Biochemist: The target is a xylose isomerase-like TIM barrel domain-containing protein from the PVC group, possibly just one domain of it: MSFCTAINCIDGRVQLPVIRYLQERWGTLYVDVVSEAGPVRSLSDSADSEARRSILRRVGTSIEAHRSRGVAVVAHADCAGNPVDDEQQRRELALSVDYIAESFPETPVLGLWVDAQSSVAEVCSRRGSLDTRG

The starting binder is a nanobody: QVQLVESGGGLVQAGGTLKLSCAASGSNLDFLFMAWYRQAPGKQRELVASIFDNGITNYADSVKGRFTISKDNAENTLYLRMNSLKPEDTAVYYCKALAFRGSPLRSYWGQGTQVTVSS

Where do they meet?

Structural biologist: Along a target helix bearing Arg53, Leu56, Arg57, Gly60, Thr61 and Glu64, and at a neighbouring patch around Glu102 and Ser103. All three of the binder's CDR loops take part. Numbering runs sequentially along each chain, without an antibody scheme. Every structure and ranking here is a computed prediction, with no measured affinity behind it.

Biochemist: What does F100G do in the binder's CDR3?

Structural biologist: It ranks worse, so the starting sequence remains the working design. Phe100 lies against the target's Arg53 and Leu56, and the glycine version cannot be placed reliably. Removing the ring presumably uncovers that surface and loosens the loop.

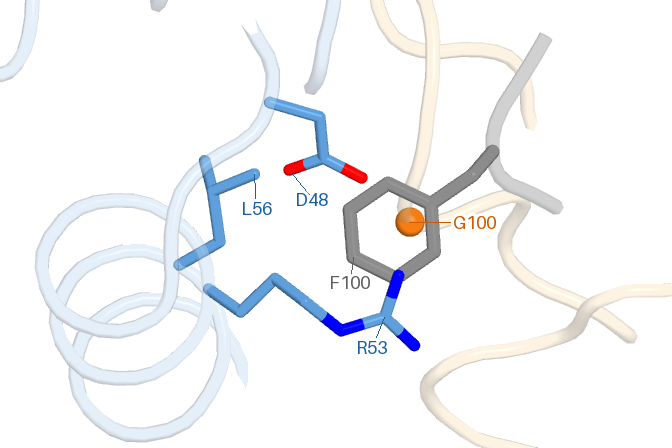
F100G laid onto the earlier pose, with the old side chain gray, the new residue orange, and target Asp48, Arg53 and Leu56 blue. These views use one predicted model apiece and draw its polar contacts as dashes; some don't hold up in repeat predictions, and the text doesn't count them.

Biochemist: And L32W, in CDR1?

Structural biologist: That ranks far worse. Leu32 rests on the target's Leu56 and Arg57, while tryptophan yields no dependable model of the complex. Its double ring may be too large for the space.

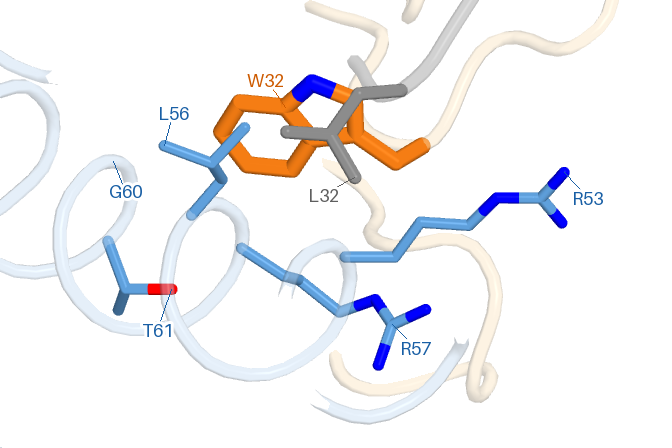
L32W beside target Arg53, Leu56, Arg57, Gly60 and Thr61.

Biochemist: How about P104D, in CDR3?

Structural biologist: It ranks far better and becomes the working design. Proline leaned on the target's Glu102; aspartate instead hydrogen-bonds to the target's Tyr99, and the binder shifts position. Its Lys96 gains a salt bridge to target Glu106, its Leu98 meets Glu64, and its Phe100 reaches Arg57. Packing is lost between binder Asn54 and target Arg57, and between binder Leu105 and target Ser103. The benefit could come from the new hydrogen bond, from freeing a backbone that proline constrained, or both.

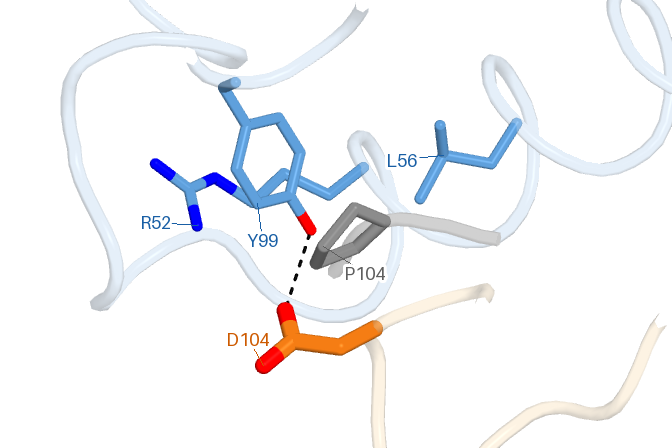
P104D with the old binder laid onto the new pose, near target Arg52, Leu56 and Tyr99.

Biochemist: What happens with N54D, in CDR2?

Structural biologist: The design ranks worse. Asn54 has no consistent partner by now, and aspartate only grazes the target's Arg57 despite their opposite charges. Meanwhile, binder Phe100 leaves that arginine, and binder Asp104 and Leu105 lose their hydrogen bonds to target Tyr99 and Ser103. A second acid beside the binder's Asp53 might disturb the loop, but the local contacts don't explain those losses.

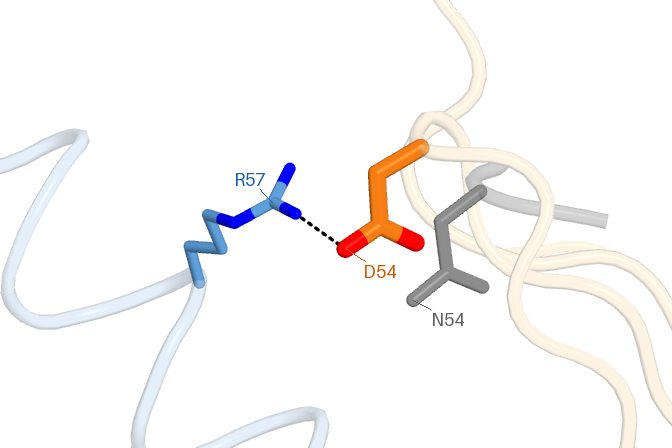
N54D near target Arg57.

Biochemist: And L98Y, in CDR3?

Structural biologist: It ranks about the same, so leucine stays. Leu98 touches the target's Glu64; tyrosine keeps that contact, adds a hydrogen bond to it and reaches the target's Phe104. However, binder Phe100 loses target Arg57, and binder Asp104 loses its bond to Tyr99. The gains and losses plausibly cancel.

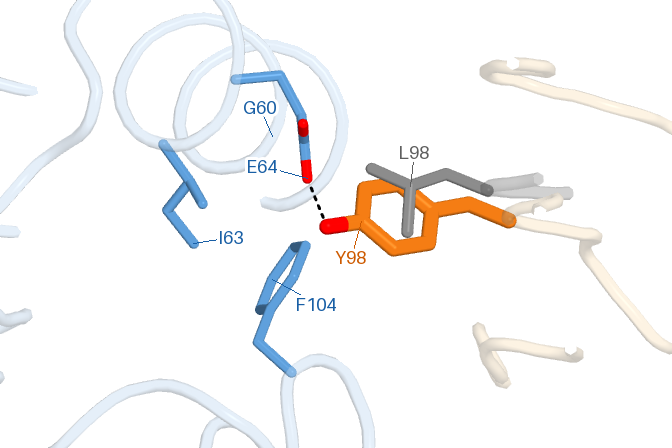
L98Y among target Gly60, Ile63, Glu64 and Phe104.

Biochemist: What about K96Y, at the base of CDR3?

Structural biologist: This one ranks better and is carried forward with P104D. Lysine formed salt bridges with the target's Glu64 and Glu106, whereas tyrosine both hydrogen-bonds to Glu64 and lies against it. Binder Asp30 gains a salt bridge to target Arg57 and binder Leu98 meets target Phe104, although binder Trp109 parts from Glu106. A rigid ring with a polar tip may suit this spot better than a flexible charged chain, which is costly to strip of water.

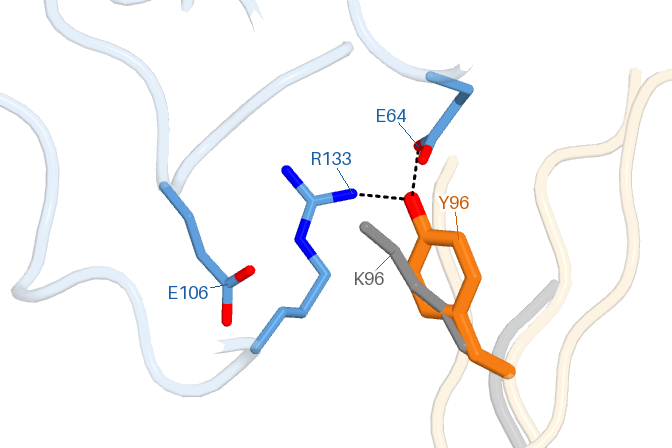
K96Y with target Glu64, Glu106 and Arg133.

Biochemist: How does L32W fare in this working design?

Structural biologist: Again it ranks far worse. Tryptophan touches the target's Arg57 and Gly60 just as leucine does, but binder Asp30 loses its salt bridge to Arg57, and binder Phe52 comes off target Glu64 and Ala65. The extra bulk seems to be accommodated at its neighbours' expense.

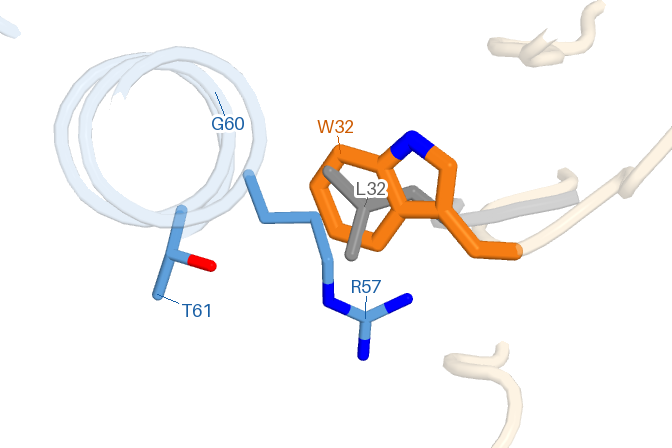
L32W beside target Arg57, Gly60 and Thr61.

Biochemist: What does L98E do in CDR3?

Structural biologist: It ranks far worse. Leu98 sits against the target's Glu64 and Phe104, and no trustworthy arrangement emerges with glutamate. Since tyrosine was tolerated, the likely problem is putting a negative charge beside another acid and a nonpolar ring.

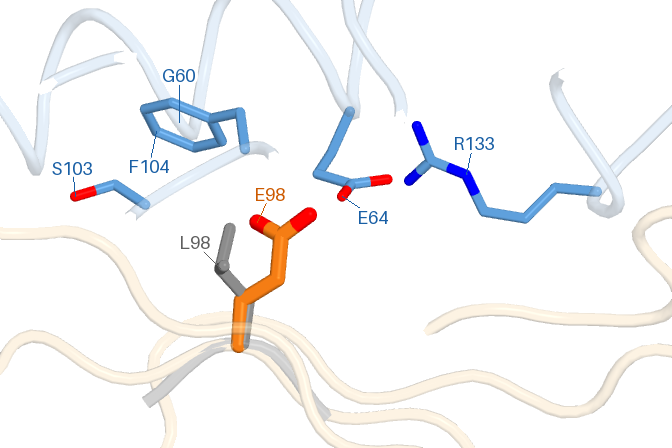
L98E laid onto the earlier pose, with target Gly60, Glu64, Ser103, Phe104 and Arg133.

Biochemist: And F52N, in CDR2?

Structural biologist: That design also ranks far worse. Phe52 covers Thr61, Glu64 and Ala65 on the target helix; with asparagine, the binder's placement is uncertain. A small polar amide probably cannot replace such a broad nonpolar face.

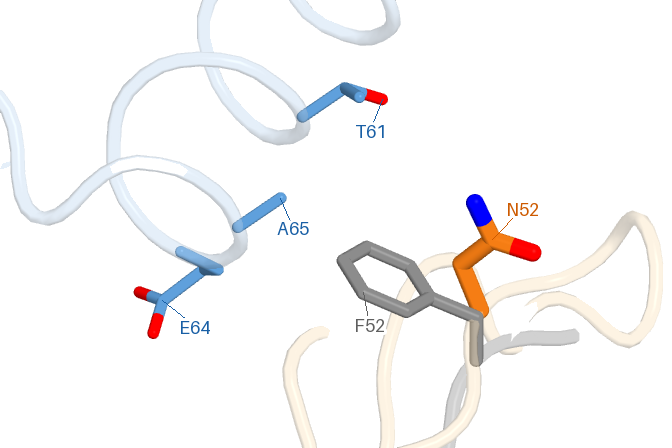
F52N with target Thr61, Glu64 and Ala65.

Biochemist: What about F100Y, in CDR3?

Structural biologist: It ranks far worse, though it adds only a hydroxyl. Phenylalanine spans the target's Arg53, Leu56 and Arg57, while tyrosine retains just Arg53. Also gone are binder Asp30's salt bridge to target Arg57, Leu32's contact with target Gly60, and Leu105's backbone bond to target Ser103. Perhaps the hydroxyl finds neither room nor a partner and displaces the ring.

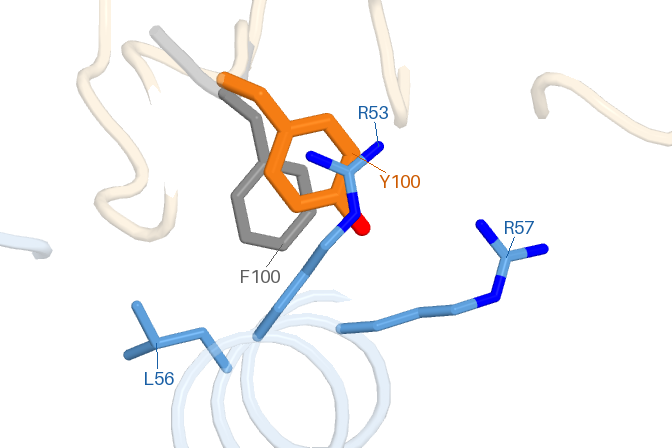
F100Y beside target Arg53, Leu56 and Arg57.

Biochemist: How does D104H, in the same loop, compare?

Structural biologist: The ranking is essentially unchanged, and aspartate stays. Histidine trades the hydrogen bond to target Tyr99 for packing against Tyr99 and Glu102, plus a hydrogen bond to Glu102. The backbone of binder Ser103 now bonds to Tyr99, and binder Arg106 bonds to Glu102's backbone. In exchange, the binder's Asp30, Leu98 and Phe100 lose the target's Arg57, Phe104 and Leu56, respectively. A negative charge appears unnecessary at this position.

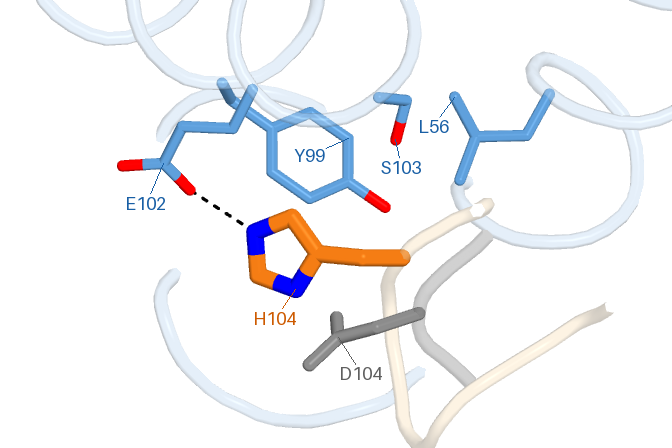
D104H with target Leu56, Tyr99, Glu102 and Ser103.

Biochemist: And S103Y, next door in the binder?

Structural biologist: It ranks about level with the working design and isn't kept. Serine touches the target's Ser49. Tyrosine also reaches the target's Glu50 and Arg53, hydrogen-bonding to Glu50. Extra contacts at this edge of the site may merely replace equally good ones with water.

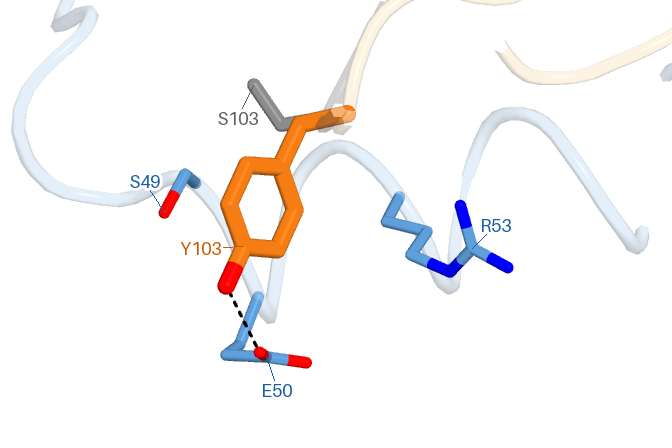
Binder S103Y near target Ser49, Glu50 and Arg53.

Biochemist: What does S107T do, further along CDR3?

Structural biologist: It ranks better, joining P104D and K96Y in the working design. Serine and threonine both only brush the target's Ser103 and Pro105, so the contacts don't explain the gain. Threonine's branched side chain might steady the backbone, but that is conjecture.

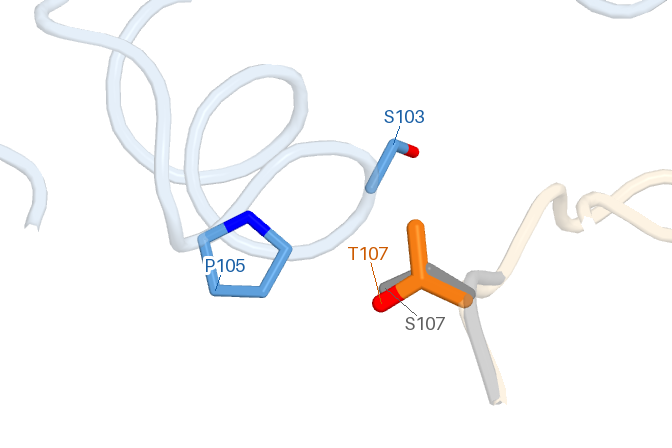
S107T near target Ser103 and Pro105.

Biochemist: What about Y96A, back at the loop's base?

Structural biologist: That ranks far worse. Alanine has neither the ring nor the hydroxyl that Tyr96 sets against the target's Glu64, and the complex can no longer be modelled with confidence. Lysine and tyrosine both reached that glutamate, suggesting that the position needs length and a hydrogen-bond donor.

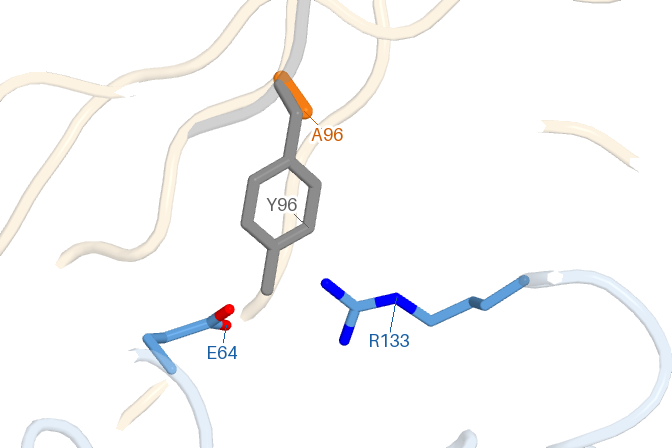
Y96A laid onto the earlier pose, with target Glu64 and Arg133.

Biochemist: And L105D, also in CDR3?

Structural biologist: It too ranks far worse. Leu105 nestles against the target's Leu56 and Phe104 while its backbone hydrogen-bonds to the target's Ser103. Aspartate leaves the binder without a reliable position, probably because burying a charge against those hydrophobic residues is costly.

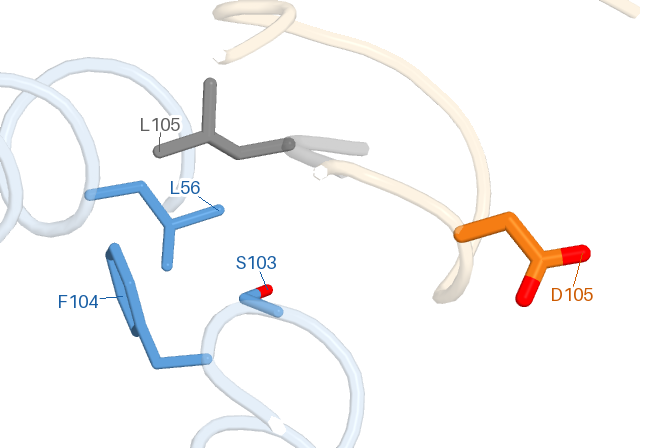
L105D laid onto the earlier pose, with target Leu56, Ser103 and Phe104.

Biochemist: How about the neighbouring mutation, D104L?

Structural biologist: The design ranks worse. Aspartate's hydrogen bond to target Tyr99 gives way to leucine packing on Tyr99 and Glu102. Binder Ser103 and Arg106 gain the same bonds as with histidine, while binder Leu98 loses target Gly60. Aspartate and histidine each make a side-chain hydrogen bond here, which leucine and proline cannot, and that may be the distinction.

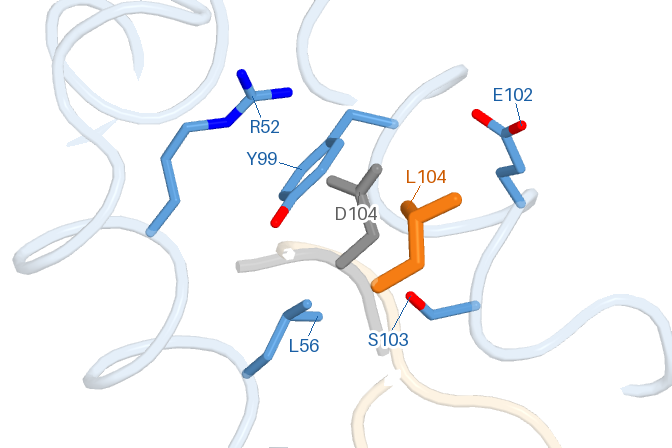
D104L with target Arg52, Leu56, Tyr99, Glu102 and Ser103.

Biochemist: What happens with L32Y, in CDR1?

Structural biologist: It ranks worse, so leucine remains. Tyrosine keeps leucine's contact with target Arg57, gives up Gly60, and hydrogen-bonds to Thr61 and Arg57's backbone. Binder Ser103 gains a backbone bond to target Tyr99, and binder Thr107 settles against target Pro105. Yet the binder's Asp30, Phe52 and Leu98 lose the target's Arg57, Thr61 and Gly60, respectively. As with tryptophan, a larger residue seems to disrupt the surrounding fit.

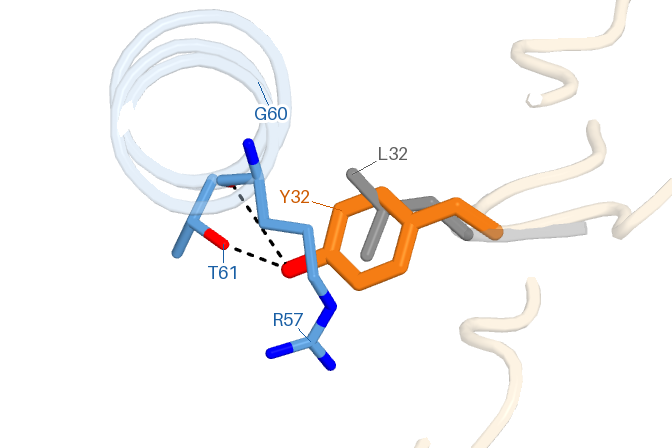
L32Y beside target Arg57, Gly60 and Thr61.

Biochemist: Which design comes out best overall?

Structural biologist: The one carrying K96Y, P104D and S107T. It ranks far better than the start, and its interface is predicted with confidence. Its sequence is: QVQLVESGGGLVQAGGTLKLSCAASGSNLDFLFMAWYRQAPGKQRELVASIFDNGITNYADSVKGRFTISKDNAENTLYLRMNSLKPEDTAVYYCYALAFRGSDLRTYWGQGTQVTVSS

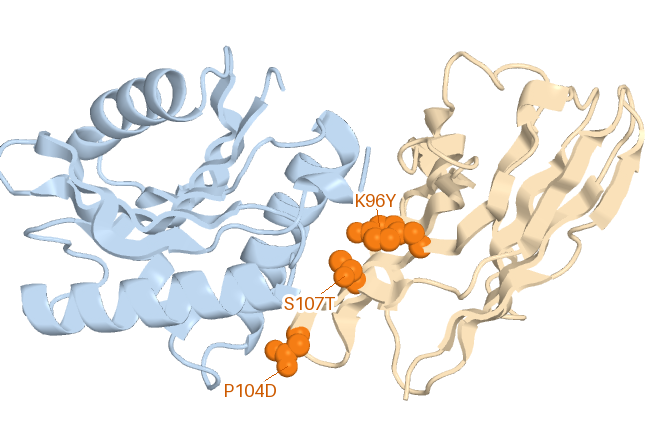
The whole final complex, with the target pale blue, the binder pale orange, and side chains that differ from the start as orange spheres.

Biochemist: So what does this target want from a binder?

Structural biologist: The predictions favor closely fitted nonpolar side chains along the target's Arg53 to Ala65 helix and against its Phe104. On the binder, that means phenylalanine at 52 and 100 and leucine at 32, 98 and 105, with tyrosine tolerated at 98.

Around these, they favor well-placed polar groups: tyrosine at binder position 96 for target Glu64, and a hydrogen-bonding residue such as aspartate or histidine at 104 for target Tyr99 or Glu102. Threonine is preferred to serine at 107, for unclear reasons. The modelled interface also pairs binder Asp30 with target Arg53 and Arg57, binder Asp53 with Arg57, and binder Arg106 with Glu102, though no mutation tests these salt bridges directly.

The predictions disfavor bulky rings at binder position 32, an added hydroxyl at 100, small replacements at 52, 96 or 100, and acids at 54, 98 or 105. They give little reason to add contacts for their own sake, especially where a new one displaces those already there.